# Fitting an antibody to the helix and strand of an AsnC/Lrp domain

A binder at this site faces two kinds of chemistry side by side. A helix exposes nonpolar side chains among acidic and basic ones, while a neighboring strand offers backbone groups and more charges. Covering the nonpolar surface is favorable, but any polar group buried along with it needs a partner to replace the water it loses.

The target is an AsnC/Lrp ligand binding domain-containing transcription regulator from the TACK group, and the binder is an antibody Fv. All structures and effects described here are model-based predictions, and none has been tested in an experiment.

Target sequence: MVKACLLIKAVPPKCDNLLSEISQVRGVKKTFLVYGRADLVVFMEAIDFDGILDIIARIHLMDGVRSTETLIEAW

Starting heavy chain (HC) and light chain (LC) variable domains: VH: QVQLQESGPGLVKPSETLSLTCTVSGGSISRNFWSWIRQPPGKGLEWIGYIYSRYTPRYNPSLKSRVTISVDTAKNQFSLNLNSVTAADTAVYYCARAKMILRGGIALPTPMDVWGQGTPVTVSS VL: DIVMTQSPLSLPVTPGEPASMSCRSSQSLLDSNGYNYLDWYLQKPGQSPQLLIYLNSNRASGVSDRFSGSGSGTNFTLKISRVEAEDVGVYYCMQNFERPFTFGPGTKVDIK

Co-folded model of the target and the binder:
């Protein structure tokens, strides 16, 4: 399994809907609203790196996502 | 080496629907952003919209009420439908792939790194 | 929508000499990670566009190291260190910072 943490900057009025929508994506393990340089944090897992990119691409399609930053588990 | 080829009628009557198909070869339609772009004669480029796999497409607001983009994974194709066309929709239509890239552990949204040859479409009586 | 502008709109060049063109955006294209979401495309006569530069400073696969991108935020520059005859065409900048993605009007590069 490949593990990653996604930091999301989003349009503020959309954050509650994004929290709900992202939480339903297969491979997302936990999502929560945050303060600071990001608006949401997402913990996710996939079988391989391509699976992580698939989750990120699906999130980028959602309404209100401005940018994402992904941190891959170190080895 | 992914290759893209647009197909569809070159002439469409006003008020009808423009339908184009982009055939993907040398790769899978899954796990890429697939875009449509157009270029009116002698003018610049306009992004129409894109789709990732079979998920909800996103459209340029200027066309949103008239445009549909869809994917047929069995045929390895994606399509453009533009309703109620006028002479202003006359253009060369391109399909393009945008691949998600990773840099320094950061997954970044995507440049359009593969383009089809383009297909000219004229809207005329 | 983010408006993209380019100057000059027409750029006559001499083979062997350097060339430079600019692109400006109505909003910053710089994200919190320091990436500028600005791409450059070349459309040679009679061809579809081809990617030259992505994220402002990265050359696409197969693109000559004669091409380089620089700038940040709202002001960007594409440079050709030594122009070749095959560099003629229209150069478009494009932002993919936010939807709808938008192109500049293009800089047409021609041999003098």
């Amino acid at each position: 399994m490949v593990k990653a943490c996604l930091l999301i900057k989003a349009v503020p009025p959309k954050c509650d809907n994004l929290l709900s929508e992202i939480s339903q994506v297969r491979g997302v393990k936990k999502t929560f609203l945050v303060y600071g340089r990001a608006d949401l944090v997402v913990f996710m897992e996939a079988i391989d790196f391509d699976g992580i990119l698939d989750i990120i691409a699906r999130i980028h399609l959602m309404d209100g996502v401005r940018s994402t930053e992904t941190l891959i588990e170190a080895w | 080496q992914v290759q893209l080829q647009e197909s569809g009628p070159g002439l469409v009557k006003p008020s009808e629907t423009l339908s184009l198909t982009c055939t993907v070869s040398g790769g899978s339609i899954s796990r890429n952003f697939w875009s449509w772009i157009r270029q009116p004669p002698g003018k610049g480029l306009e992004w129409i919209g894109y789709i990732y796999s079979r998920y909800t497409p996103r459209y340029n607001p200027s066309l949103k009420s008239r445009v549909t983009i869809s994917v047929d994974t069995a045929k390895n194709q994606f399509s453009l439908n533009l309703n109620s066309v006028t002479a202003a929709d006359t253009a060369v239509y391109y399909c393009a792939r945008a691949k998600m890239i990773l840099r320094g552990g950061i997954a970044l949204p995507t440049p359009m790194d593969v383009w089809g040859q383009g297909t000219p479409v004229t809207v005329s009586s | 929508d983010i408006v993209m502008t380019q100057s000059p709109l027409s750029l006559p060049v001499t083979p062997g000499e350097p060339a430079s063109m600019s692109c400006r955006s109505s909003q910053s294209l710089l994200d919190s990670n320091g990436y500028n979401y600005l791409d450059w495309y070349l459309q040679k006569p009679g061809q579809s566009p081809q990617l030259l530069i992505y994220l402002n400073s990265n050359r696409a696969s197969g693109v000559s190291d004669r091409f380089s991108g620089s700038g940040s935020g709202t002001n960007f520059t594409l440079k050709i260190s030594r122009v070749e005859a095959e560099d003629v065409g229209v150069y478009y900048c494009m932002q993919n910072f936010e939807r709808p993605f938008t192109f500049g009007p293009g800089t047409k590069v021609d041999i003098k």

Numbering runs sequentially along each chain. Antibody residues carry HC or LC, and residues without a chain label belong to the target.

At the start, HC F33, HC Y50 and HC Y52 gather around target L61, and HC M100 lies against I56, A57 and H60. HC I106 and LC N33 reach E69 on the strand. Each candidate is built on the incumbent, the best design so far, and compared with it.

## HC L102→F

With HC L102→F, predicted binding is about the same. The leucine, in CDR-H3, touches target F49, and the phenylalanine extends that contact to L53 and I56. A larger nonpolar group seems a natural match for this patch, yet the extra coverage brings no clear advantage, so leucine stays.

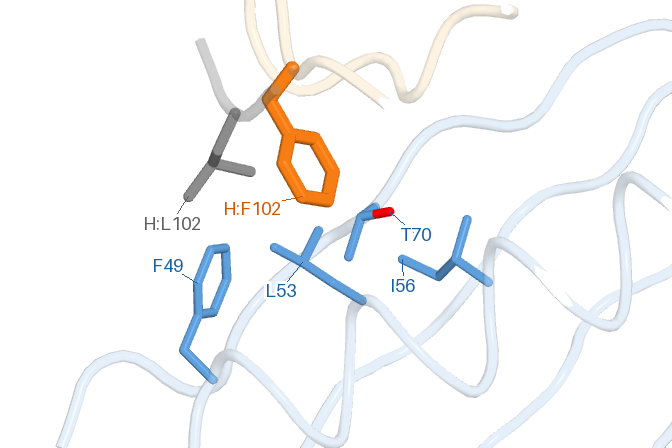
HC L102→F beside target F49, L53, I56 and T70, with the old side chain in gray, the new one in orange and target residues in blue. In every panel, a dashed line is a polar contact in that particular model; the description keeps to bonds found in a majority of the models.

## HC L102→S

The HC L102→S candidate is predicted to bind more weakly. Serine still reaches target F49, but offers a small polar group to an aromatic ring. Elsewhere, a few contacts form, while LC D31 comes close to the like-charged E69. Since leucine and phenylalanine fare alike, the position probably needs some nonpolar bulk, with little reward for more. The incumbent is unchanged.

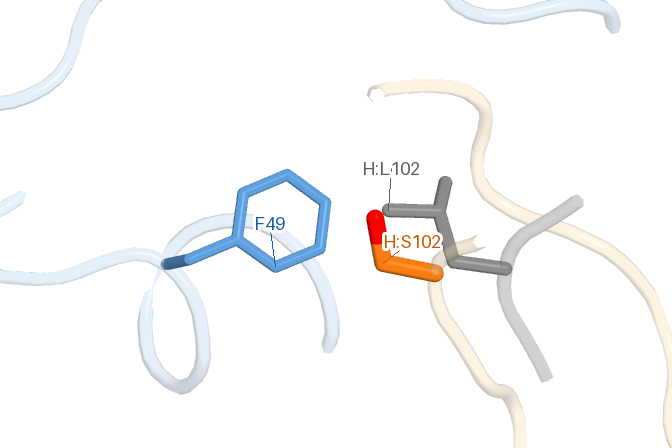
HC L102→S beside target F49.

## HC Y50→V

HC Y50→V gives a design that is predicted to bind more tightly. Both residues touch target L61 from CDR-H2, and the new contacts appear in the light chain. LC R99 now lies against L61 and hydrogen-bonds to its backbone, and LC D31 bonds to S67. Removing the ring may give neighboring side chains room to settle against the target. This candidate becomes the incumbent.

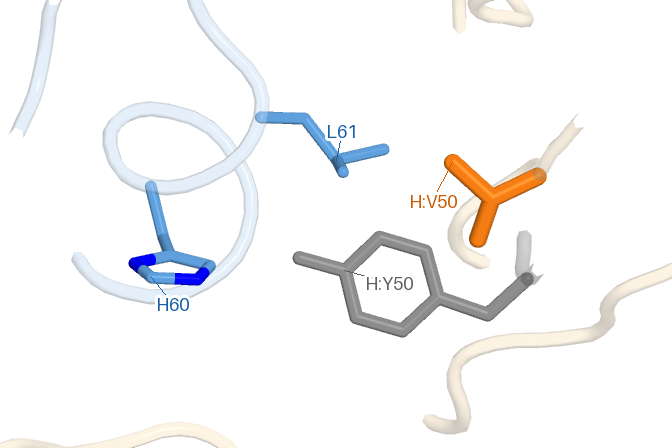
HC Y50→V near target H60 and L61.

## HC A107→Y + LC N33→D

Together, HC A107→Y + LC N33→D are predicted to bind better than the incumbent. The tyrosine keeps the alanine's backbone-to-backbone hydrogen bond with target T68 and lays its ring against L53, I56 and H60, linking strand to helix. In CDR-L1, the asparagine only grazes K9 and S67, and the aspartate only S67, though its negative charge may suit the nearby basic residues.

Other contacts shift too: HC Y55 gains a hydrogen bond to D54, for example, while HC G105 loses one to T70. The ring is a tempting explanation, but this comparison cannot divide the credit. Both replacements are carried forward.

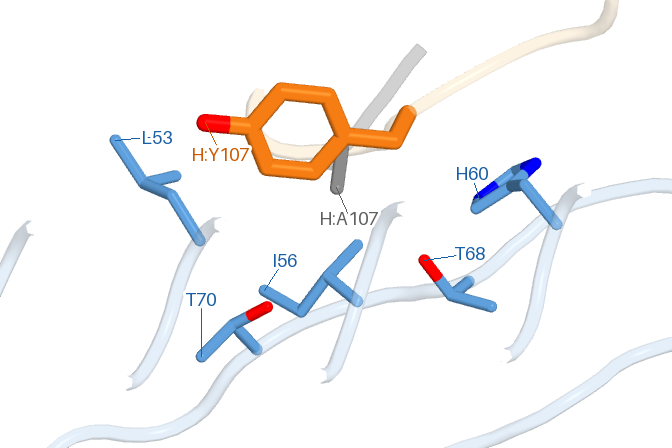
HC A107→Y among target L53, I56, H60, T68 and T70.

## HC Y107→Q

After HC Y107→Q, the model predicts essentially unchanged binding. Glutamine gives up target L53 but still meets I56 and H60, keeps the backbone bond to T68, and adds hydrogen bonds to T68 and T70. These polar contacts plausibly offset the lost ring, so an aromatic residue does not appear essential. The incumbent retains tyrosine.

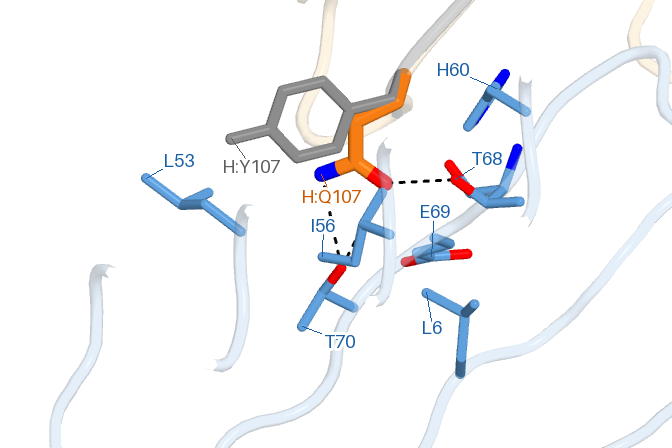
HC Y107→Q with target L6, L53, I56, H60, T68, E69 and T70.

## HC Y107→I

HC Y107→I is predicted to bind far worse. Isoleucine touches target L53 and I56 but loses both H60 and the backbone bond to T68. The disturbance extends to CDR-H2, where HC Y52 leaves L61 and HC R58 loses its salt bridge to E21.

Alanine, tyrosine and glutamine all allow the T68 bond, and none branches at the beta carbon. Isoleucine does, and bulk so near the main chain may keep the loop from pairing with the strand. Tyrosine remains.

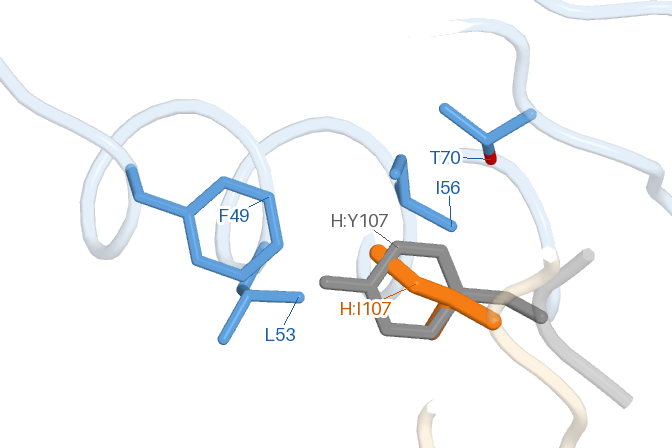
HC Y107→I with target F49, L53, I56 and T70, the previous binder superimposed on the new pose.

## HC V50→Y

The reversion HC V50→Y is predicted to bind much more weakly. Valine by now only brushes target L61, and with tyrosine restored, the model finds no reliable placement for the antibody, so there are no new contacts to interpret. The starting design accommodated this ring, which suggests that the interface has since come to depend on the space valine leaves. Valine is kept.

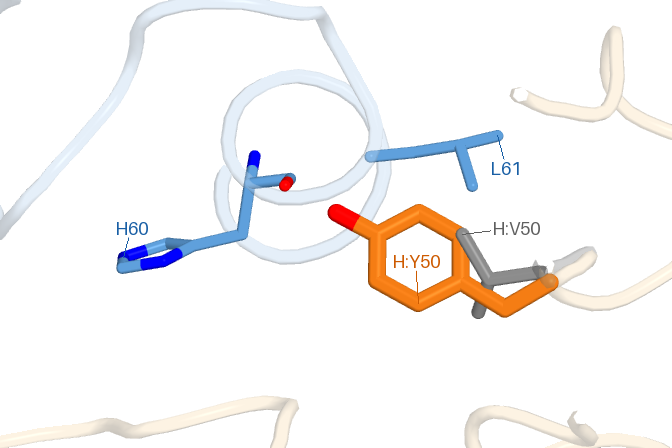
HC V50→Y near target H60 and L61, the variant superimposed on the incumbent's pose.

## LC Y37→L

LC Y37→L makes little difference to predicted binding. The CDR-L1 tyrosine rests against target R66, which leucine hardly reaches. R66 also loses a salt bridge with LC D31 and a hydrogen bond with the backbone of LC F97, while LC D33 gains a salt bridge to K9. That new charge pair may compensate for some of the losses. The incumbent stands.

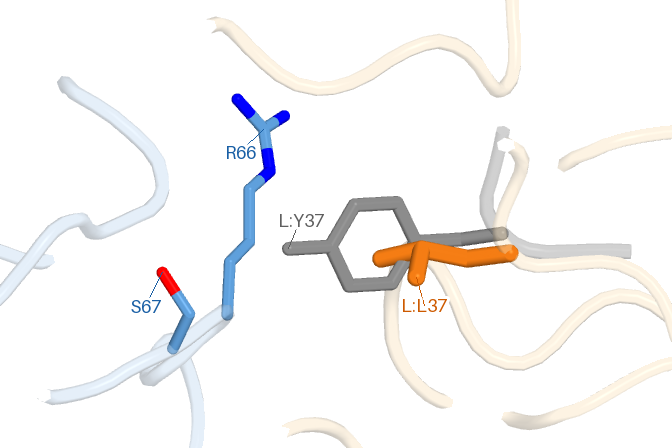
LC Y37→L beside target R66 and S67.

## LC S32→T

For LC S32→T, the prediction is again about level with the incumbent. Both side chains have a hydroxyl, and both hydrogen-bond to target K9. Threonine's additional methyl group finds no evident use, and serine stays.

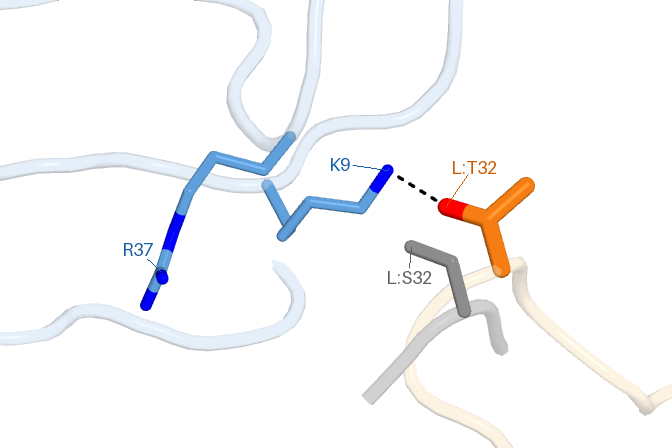
LC S32→T near target K9 and R37.

## LC S32→A + LC R99→H

The pair LC S32→A + LC R99→H is predicted to bind worse. Alanine has no hydroxyl and loses the bond to target K9. In CDR-L3, the arginine hydrogen-bonds to the backbone of H60 and L61 at the end of the helix and forms a salt bridge with D63. Histidine, shorter and mostly uncharged, keeps only contact with D63, including a backbone hydrogen bond.

Either loss could account for the result, which comes despite a new salt bridge between HC R31 and D54. Neither replacement is adopted.

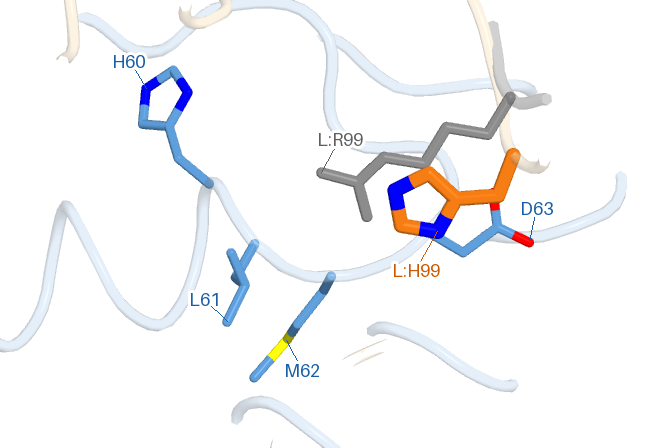
LC R99→H with target H60, L61, M62 and D63.

## HC L108→F

With HC L108→F, the antibody is predicted to bind more tightly. The leucine sits at the fringe of target H60, R66 and S67, whereas phenylalanine makes firm contact with S67. LC Y37 also gains a hydrogen bond to S67. The broad, flat ring probably fills a loose spot beside the strand and may help position the light chain. This is the new incumbent.

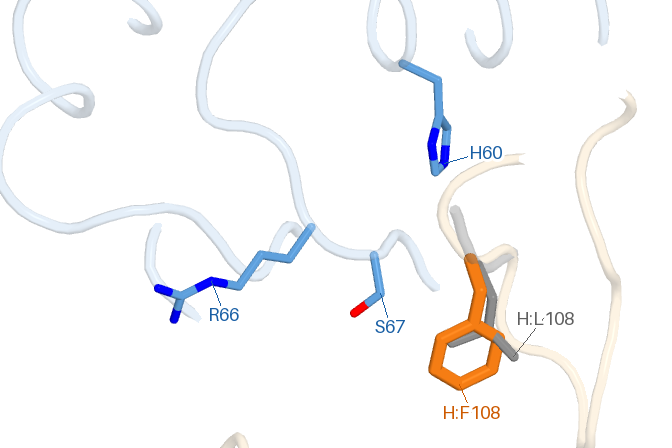
HC L108→F near target H60, R66 and S67.

## HC G105→H

Predicted binding holds roughly steady with HC G105→H. Glycine only skims target T68, E69 and T70, while the histidine variant forms a backbone-to-backbone hydrogen bond with T70. Meanwhile, LC D31 loses its salt bridge to K9, and LC Y37 its bond to S67. The gain in one loop seems to be paid for in another, and glycine remains.

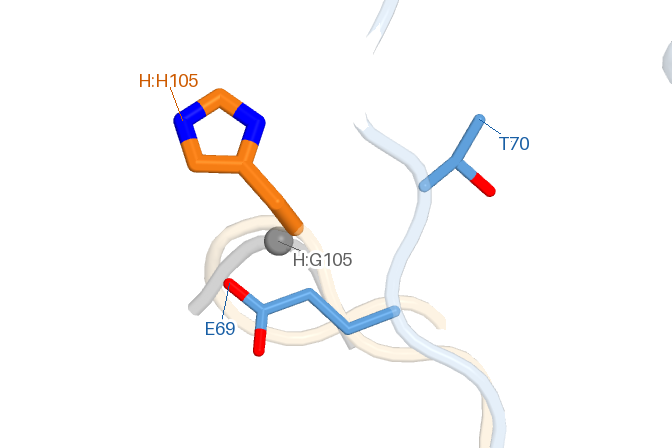
HC G105→H beside target E69 and T70.

## HC F33→R

The HC F33→R candidate is predicted to bind far more weakly. In CDR-H1, phenylalanine covers target A57, H60 and L61. Arginine hydrogen-bonds to the backbone of H60 but abandons A57 and L61, and HC M100 loses I56 as well. A charge is costly to remove from water, and this largely nonpolar patch probably cannot repay that cost. Phenylalanine is retained.

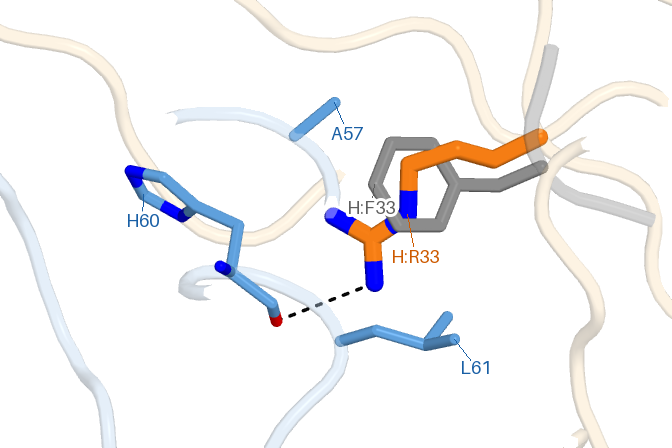
HC F33→R against target A57, H60 and L61.

## HC F33→M + HC Y55→N

Combining HC F33→M + HC Y55→N yields a design predicted to bind worse. Methionine touches the same target residues as phenylalanine: A57, H60 and L61. Asparagine keeps the tyrosine's contact with target R58 and adds a hydrogen bond to it.

The direct contacts therefore do little to explain the decline. HC M100 again loses I56, hinting that the phenylalanine ring supports its neighbor, but the loss of the tyrosine ring could also matter. The incumbent keeps both aromatics.

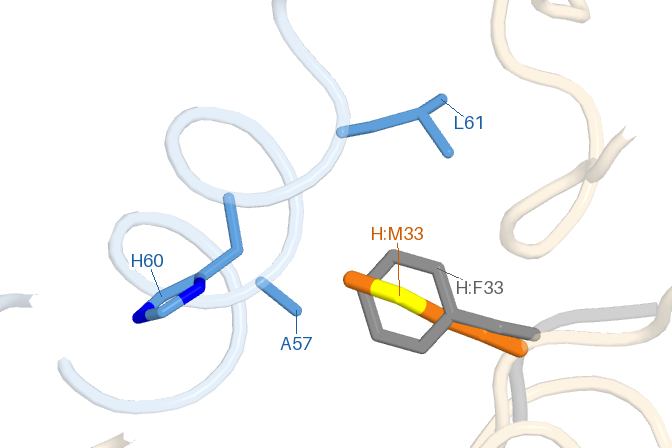
HC F33→M against target A57, H60 and L61.

## HC R58→Y

HC R58→Y is predicted to bind more weakly. This CDR-H2 arginine forms a salt bridge with target E21 and lies along L61, M62 and D63. Tyrosine keeps only D63, and LC R99 loses its own salt bridge to that residue. A long, positive side chain appears better suited to this acidic edge, so arginine stays.

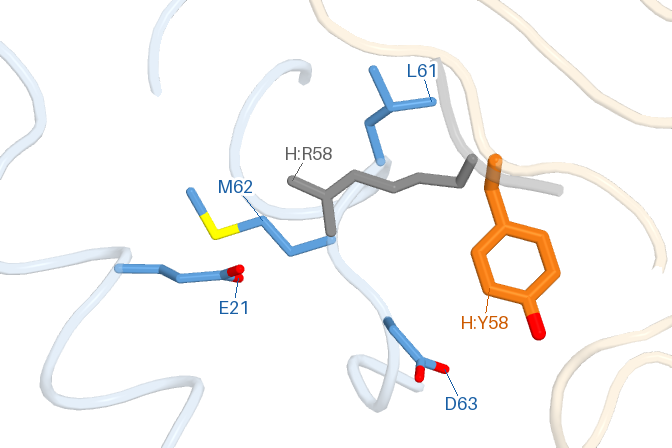
HC R58→Y with target E21, L61, M62 and D63.

## HC P111→V

The model predicts tighter binding for HC P111→V. Neither residue makes lasting contact with the target, but HC R31 now meets D54 and forms a salt bridge with it. Replacing proline frees the backbone near the base of CDR-H3, which might let the loops seat differently, although the contacts do not establish a mechanism. Valine is carried forward.

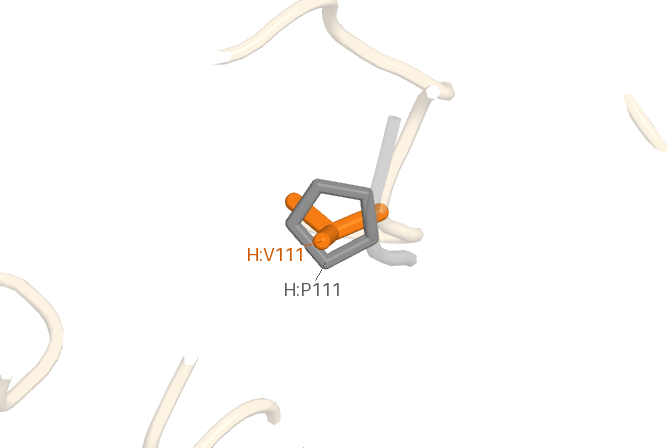
HC P111→V, with no target residue close enough to be drawn.

## The resulting design

The best design overall carries HC Y50→V + HC A107→Y + HC L108→F + HC P111→V + LC N33→D. It is predicted to bind far better than the starting antibody, and its interface is modelled with confidence.

Final sequences: VH: QVQLQESGPGLVKPSETLSLTCTVSGGSISRNFWSWIRQPPGKGLEWIGVIYSRYTPRYNPSLKSRVTISVDTAKNQFSLNLNSVTAADTAVYYCARAKMILRGGIYFPTVMDVWGQGTPVTVSS VL: DIVMTQSPLSLPVTPGEPASMSCRSSQSLLDSDGYNYLDWYLQKPGQSPQLLIYLNSNRASGVSDRFSGSGSGTNFTLKISRVEAEDVGVYYCMQNFERPFTFGPGTKVDIK

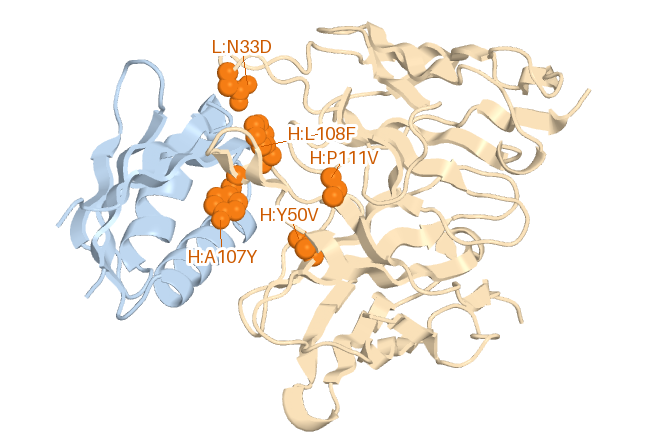
The whole final complex, with the target in pale blue, the binder in pale orange and side chains that differ from the start as orange spheres.

## What this target wants from a binder

The predictions favor nonpolar cover over the target helix, supplied by HC F33, HC Y52 and HC M100 across I56, A57, H60 and L61. HC 107 should preserve the backbone bond to T68 while reaching the helix, as tyrosine and glutamine both do. Around this core, they favor a compact residue at HC 50, nonpolar bulk at HC 102, phenylalanine over leucine at HC 108, and valine over proline at HC 111.

At the rim, the favored design matches charges. HC R31, HC R58 and LC R99 meet target D54, E21 and D63, respectively. LC D31 pairs with K9 and R66, LC E98 with R66, and a hydroxyl at LC 32 bonds to K9.

The predictions argue against arginine at HC 33, tyrosine at HC 50, serine at HC 102, isoleucine at HC 107, and trading the charge at HC 58 for a ring. An added contact is not enough to recommend a replacement, since its value depends on what the rest of the interface gives up.